Editing a minibinder against a Megasphaera DUF2292 protein

The target is a DUF2292 domain-containing protein from Megasphaera.

Target sequence: MKNRGGASNQGNALTYALDLIQQTCSGEIALVIQDSRLIQLERNERIVLCQGQGICRKPPDRKGIEQQIRSSLGNLQYGKLVVVIKKHEIVRIERTEKKLIRKAEG

Starting binder sequence: PSEEEEELRRQIMALALFVMSILYEDRQRRGQQGEVSEEEVEEMRREYERMEREFEEEMRRHQ

In silico complex, binder last:
């Protein structure tokens, strides 16, 4: 039987999403949020022509990456979250919150 | 479209779905607190479920 915690029961979007971040050597992932919805995802990657020495870094904990993104997105209704990645690690997350200012139109 | 490009597309769709799940949780919480209407919560649920179906279809096509 296949009860090894394989992909069929746990192959969810989260695993694939974390793989994208972990495999990115250098780059940025921008998440544009409007009305509490993700309306645009933009990815820029710098490809480093190296000898594949990514193994020299310690693999980041997937739960750690998940928590960083989750906490950074909290209550973001309008704005942008930019996840900056270098050497396969998140080195910073830039959160820009835009405040809608209603016009006094009566 | 190369295999690498197709894998990237799946990963991007997955990231979008994950982000939407977090935003949906926030909308649900605000709905329980009366800050948004049940219709607004339902609208986001439909959006999330649509994205989930699209991701599952993409995963099946890869097979």
């Amino acid at each position: 039987m296949k009860n090894r915690g394989g992909a069929s029961n746990q192959g969810n979007a989260l695993t694939y999403a974390l793989d994208l971040i972990q495999q990115t050597c250098s780059g940025e992932i921008a998440l544009v949020i409007q009305d509490s919805r993700l309306i645009q995802l933009e990815r820029n990657e710098r490809i480093v022509l190296c000898q594949g020495q990514g193994i020299c870094r310690k693999p980041p904990d997937r739960k750690g990456i998940e928590q960083q993104i989750r906490s950074s997105l909290g209550n973001l209704q309008y704005g942008k979250l930019v996840v900056v990645i270098k050497k396969h690690e998140i080195v910073r997350i830039e959160r820009t919150e835009k405040k809608l200012i209603r016009k006094a139109e009566g | 479209p190369s295999e690498e490009e197709e894998e990237l597309r799946r990963q991007i769709m997955a990231l979008a779905l994950f982000v939407m799940s977090i935003l949906y949780e926030d909308r649900q919480r605000r709905g329980q607190q009366g800050e948004v209407s049940e219709e607004e919560v339902e609208e986001m649920r439909r959006e999330y479920e649509r994205m989930e179906r699209e991701f599952e279809e993409e995963m099946r096509r890869h097979q």

All structures and binding outcomes described here are computed predictions, and none is a measurement.

1. What does A14L do to the starting design? A14, on the binder's first helix, rests against the target's A13 and Y16. Result: Predicted binding is greatly reduced, and the starting design is kept. The mutant has no reliable placement on the target. The likely reason is that the two helices pass very close here, leaving room for a methyl group but not for leucine.

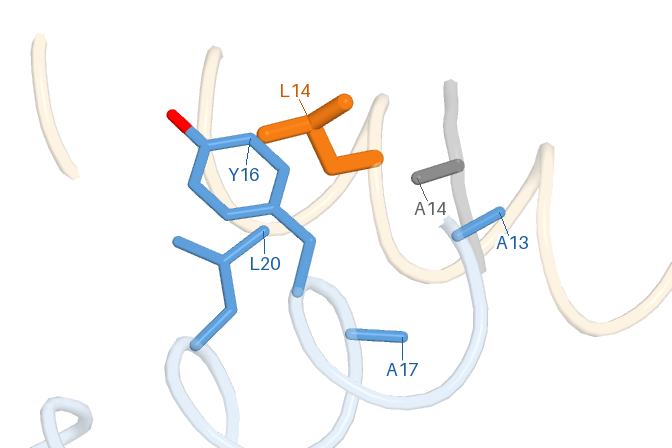
A14L is shown near the target's A13, Y16, A17 and L20, with the old side chain gray, the new one orange and target residues blue. Throughout, dashed lines are the polar contacts of just the one model drawn; the text goes by what most predictions agree on, which may be fewer bonds.

2. How does L17F fare? The binder's L17, also on the first helix, only grazes the target's A13. Result: The mutant ranks better and becomes the best design so far. F17 lies against the target's N9 and A13, and the binder's F18, S21 and E25 all pick up contacts with target Q10. Binder M20 loses touch with target R37 and L38, as does binder L23 with target S36. The broad ring probably covers a stretch of target helix that leucine could hardly reach.

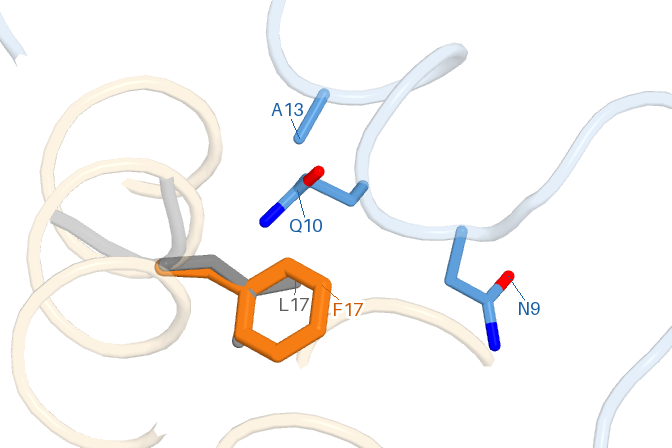
L17F is shown with the target's N9, Q10 and A13.

3. What happens with S21D/F55H? The binder's S21 touches and hydrogen-bonds to target Q10, while F55, on the binder's second helix, covers target N9, N12 and A13. Result: The pair is predicted to impair binding severely and is dropped. D21 forms a salt bridge with the target's R4 in place of the bond to Q10, and H55 retains only A13. Packing is also lost between binder F18 and target Q10, and between binder E56 and target N9. The new salt bridge seems not to make up for the looser fit along the target helix, though the blame cannot be divided between the edits.

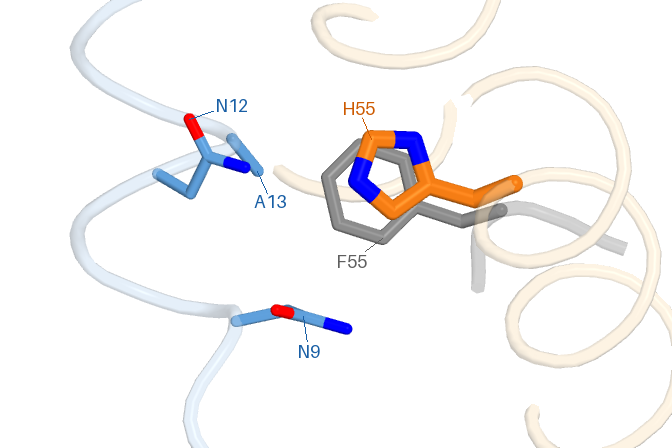
F55H is shown with the target's N9, N12 and A13.

4. What is the effect of I22V? I22, on the binder's first helix, sits against the target's R70 and L73. Result: Predicted binding is reduced, so I22 stays. V22 touches the same residues, so the contacts alone do not explain the drop. Valine is one carbon smaller and may fill the space beside L73 and the nonpolar stem of R70 less snugly.

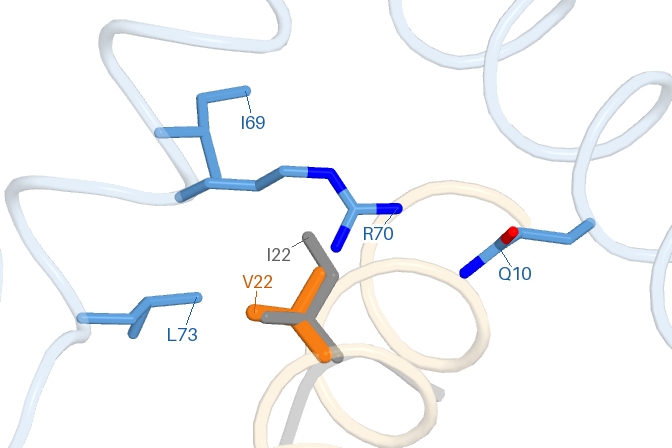
I22V is shown with the target's Q10, I69, R70 and L73.

5. And what of I22A? This edit replaces the same isoleucine, which lies on target R70 and L73, with alanine. Result: The mutant ranks far worse and is set aside. The prediction no longer settles on a bound arrangement. Together with valine, this suggests a graded effect: the more nonpolar bulk is taken from position 22, the greater the cost.

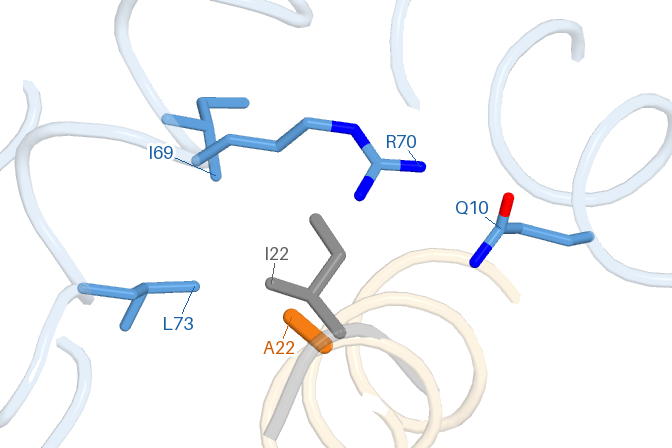
I22A, overlaid on the earlier design's pose, is shown with the target's Q10, I69, R70 and L73.

6. How does the binder respond to F55M? Its F55 lies across the target's N9, N12 and A13. Result: Predicted binding is sharply reduced, and F55 is retained. No dependable complex emerges. Methionine is nonpolar too, but its thin, flexible chain is probably a poor substitute for a flat, rigid ring on this helix surface.

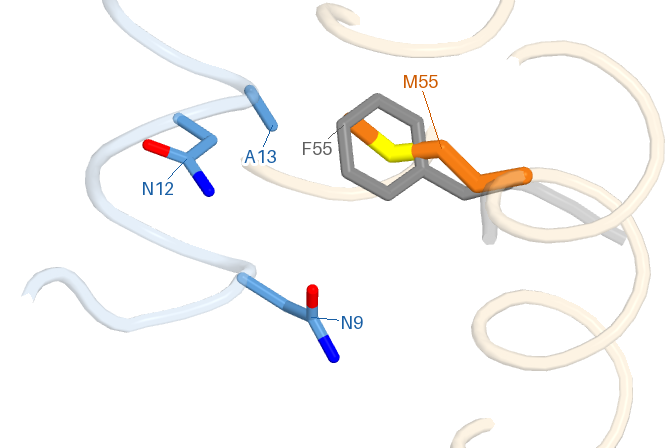
F55M, overlaid on the earlier design's pose, is shown with the target's N9, N12 and A13.

7. What follows from L23D? L23, on the binder's first helix, nestles against the target's R37, L38 and L73. Result: This edit is predicted to impair binding greatly and is not kept. The mutant cannot be placed on the target with confidence. Although aspartate could in principle pair with R37, it would also put a charge beside two leucines, and the cost of shielding that charge from water likely dominates.

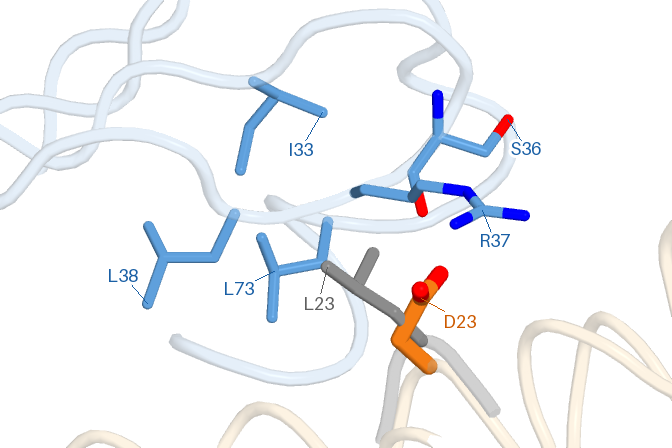
L23D, overlaid on the earlier design's pose, is shown with the target's I33, S36, R37, L38 and L73.

8. What does M20F do? In the best design so far, M20 on the binder's first helix has no consistent contact with the target. Result: Predicted binding is essentially unchanged, and M20 stays. F20 does reach the target's R37. That contact is probably too peripheral to matter much, a reminder that touching more of the target need not improve the prediction.

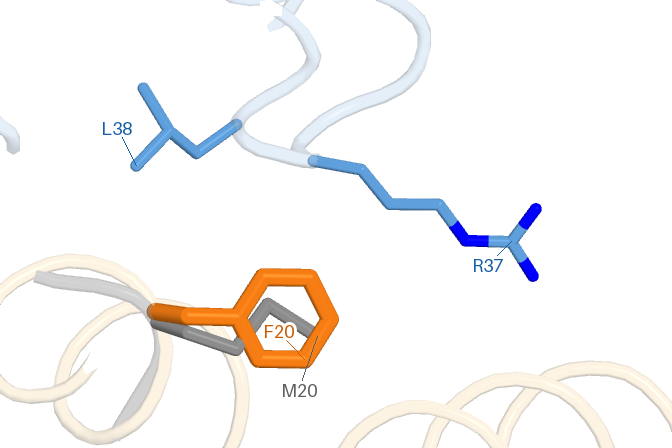
M20F is shown with the target's R37 and L38.

9. How does L15I/R27E fare? The binder's L15 reaches the target's A17, I29 and L41. Further along the first helix, R27 hydrogen-bonds to the backbone of target D35 but lies near the like-charged target R37. Result: The mutant ranks far worse, and neither edit is carried forward. It yields no trustworthy bound structure. Isoleucine branches close to the backbone and may not fit where leucine does, while glutamate removes the charge repulsion but cannot donate arginine's hydrogen bond. Either edit, or both, could be responsible.

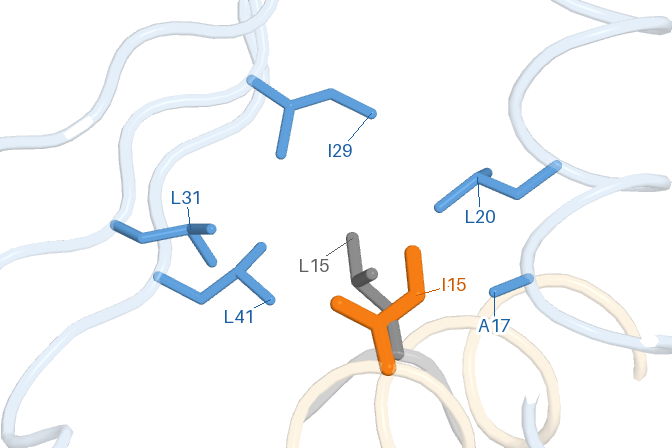
L15I, overlaid on the earlier design's pose, is shown with the target's A17, L20, I29, L31 and L41.

10. What is the effect of R10I? R10, early in the binder's first helix, makes no lasting target contact in the best design so far. Result: Predicted binding is improved, and I10 joins F17 in the best design so far. I10 settles against the target's Y16. Around target Q10, binder Y48 gains a hydrogen bond, S21 and E25 lose theirs, and F18 loses its packing. A compact nonpolar side chain plausibly suits the tyrosine ring better than a long, mobile, charged one.

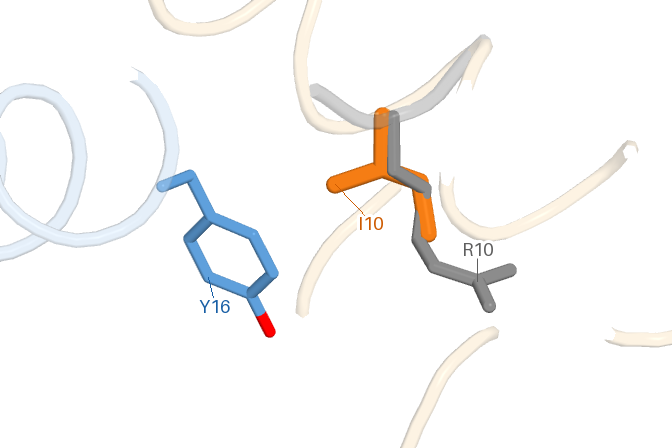
R10I is shown with the target's Y16.

11. What happens with E7R/A16M? Both sites are on the binder's first helix, where E7 lies near the like-charged target D19 and A16 scarcely reaches target L38 and L41. Result: The pair is predicted to improve binding, and both edits are carried forward. M16 now packs against L38 and L41, R7 only brushes D19, and binder F17 adds a contact with target Q10. Filling a nonpolar gap and removing a repulsion are both reasonable explanations, but neither edit is tested alone.

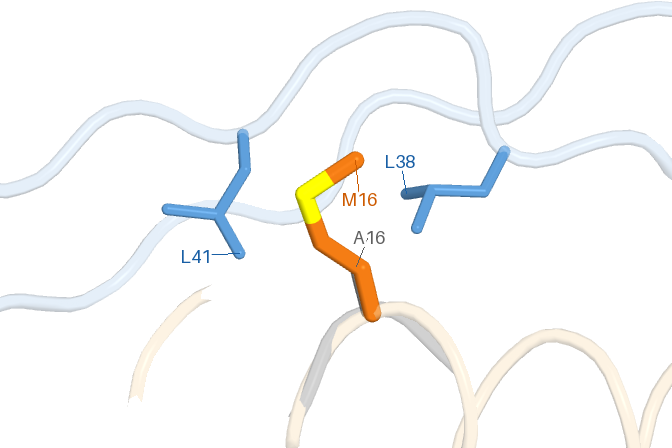
A16M is shown with the target's L38 and L41.

12. What does F55L do? The binder's F55 now rests on the target's N12, A13 and Y16. Result: This mutant ranks worse, so phenylalanine stays. L55 makes only a glancing contact with A13. Target Q10 also changes partners, losing binder F17 and Y48 while regaining F18 and a hydrogen bond from S21. As with methionine, nonpolar character alone appears insufficient, and the breadth of the phenyl ring is probably what counts.

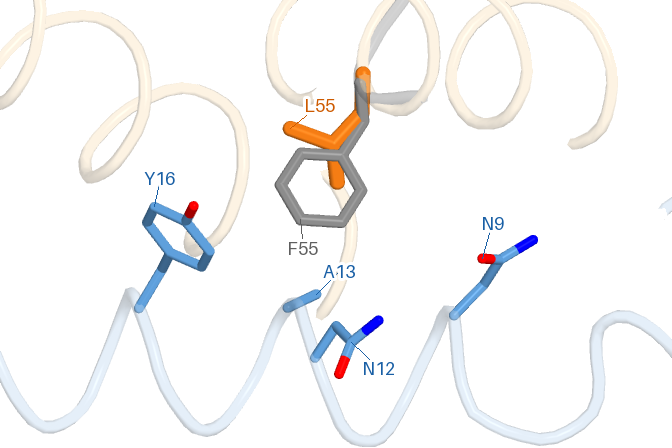
F55L is shown with the target's N9, N12, A13 and Y16.

13. How does the binder respond to M16D/R27E? Its M16 lies on target L38 and L41, and its R27 bonds to the backbone of target D35, close to target R37. Result: Predicted binding is heavily reduced, and both edits are discarded. D16 touches only L38, and E27 has no stable partner. The loss spreads, as binder L15 parts from target I29 and binder V19 from target L31 and L38. A charge beside the leucines may disrupt the nonpolar core, but the lost hydrogen bond at position 27 could also contribute.

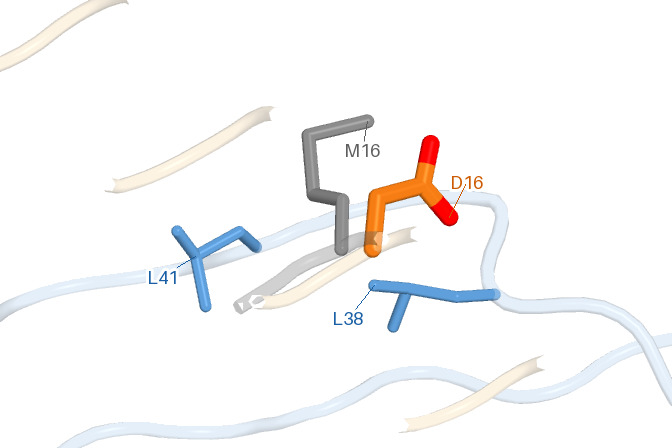
M16D is shown with the target's L38 and L41.

14. What follows from A14G? The methyl group of the binder's A14 contacts the target's A13 and Y16. Result: The mutant ranks better and takes over as the best design so far. G14 itself hardly touches either residue. Binder F18 gains target A13, binder Q11 shifts from target Y16 to D19, and binder M16 loses target L41. Glycine usually destabilizes a helix, but here it may let the two helices sit more comfortably together, which would also fit the heavy penalty for leucine at this site.

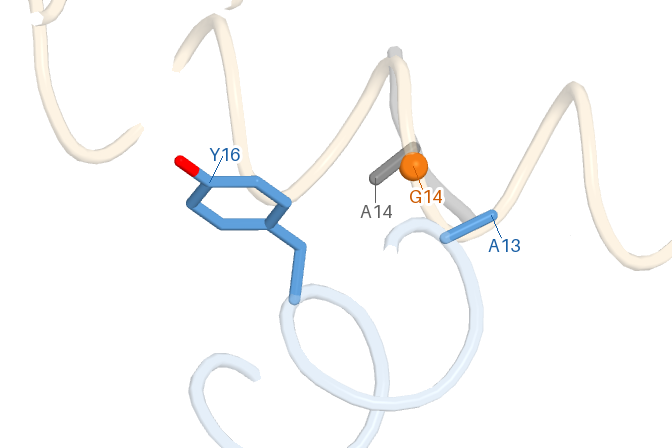
A14G is shown with the target's A13 and Y16.

15. What is the effect of L15Q? The binder's L15 is tucked among the target's A17, I29 and L41. Result: The edit is predicted to impair binding drastically, and L15 is kept. No convincing complex is obtained. Glutamine probably brings a polar amide into a nonpolar pocket with nothing to hydrogen-bond to. This single edit shows that position 15 is sensitive in its own right, though it does not settle whether isoleucine would be tolerated.

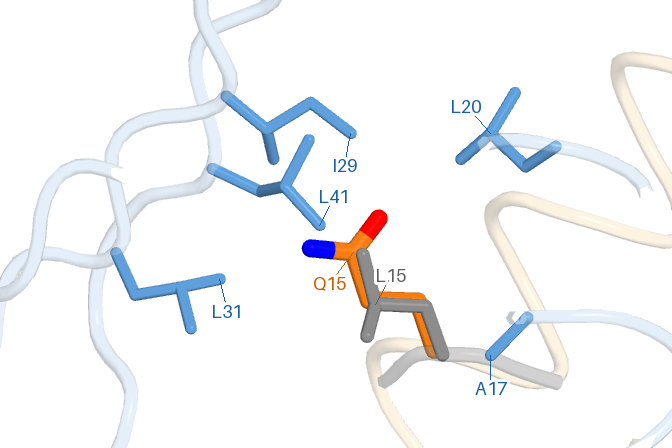
L15Q, overlaid on the earlier design's pose, is shown with the target's A17, L20, I29, L31 and L41.

16. How does M16I/E43Y fare? The binder's M16 touches target L38, and E43, on its second helix, forms a salt bridge with target R37. Result: Predicted binding is about the same, so the edits are not adopted. I16 reaches both L38 and L41, and Y43 packs against R37 in place of the salt bridge. Binder M44 also meets R37 and E25 bonds to target Q10, while E52 stops packing against target N9. Both edits may be neutral, or a gain from one may offset a loss from the other.

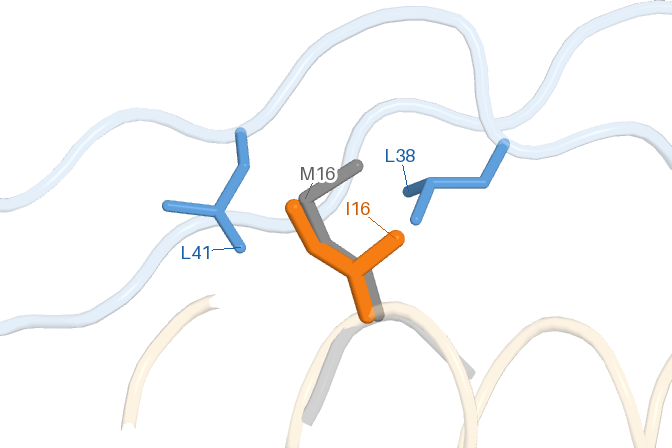
M16I is shown with the target's L38 and L41.

The best design overall is the mutant from trial 14, which carries E7R/R10I/A14G/A16M/L17F. It ranks far better than the starting design, and its interface is predicted with confidence.

Final binder sequence: PSEEEERLRIQIMGLMFFVMSILYEDRQRRGQQGEVSEEEVEEMRREYERMEREFEEEMRRHQ

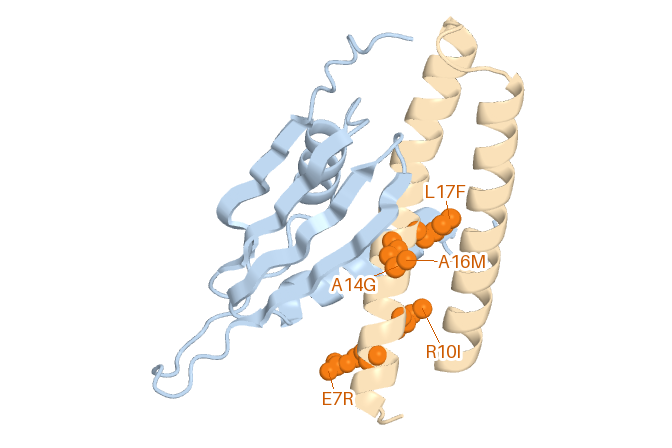
The whole final complex is shown with the target pale blue, the binder pale orange and the side chains that differ from the start as orange spheres.

What does this target want from a binder? The predictions favor a nonpolar face on the binder's first helix. They favor leucine at 15 for target A17, I29 and L41, isoleucine over smaller residues at 22 for target R70 and L73, and leucine at 23 for target R37 and L38. Binder F18 and V19 also belong to this face, though neither is edited. Methionine or isoleucine appears suitable at 16, beside target L38, with the caveat that each is tested only alongside another edit.

Along the target helix from N9 to Y16, the predictions favor phenylalanine at binder positions 17 and 55, isoleucine at 10, and the least possible bulk at 14, where glycine does best. Among the polar contacts, the final model pairs binder Q11 with target Q23, E25 with target R70, E43 and E47 with target R37, and R27 with the backbone of target D35. Their individual worth is not established, nor is that of binder R7 near target D19.

The edits to avoid, by these predictions, are a large residue at 14, a polar or charged one at 15 or 23, a smaller one at 22, and methionine or leucine in place of the ring at 55. S21D, F55H, L15I, M16D and R27E also call for caution, although they rank poorly only as parts of double mutants.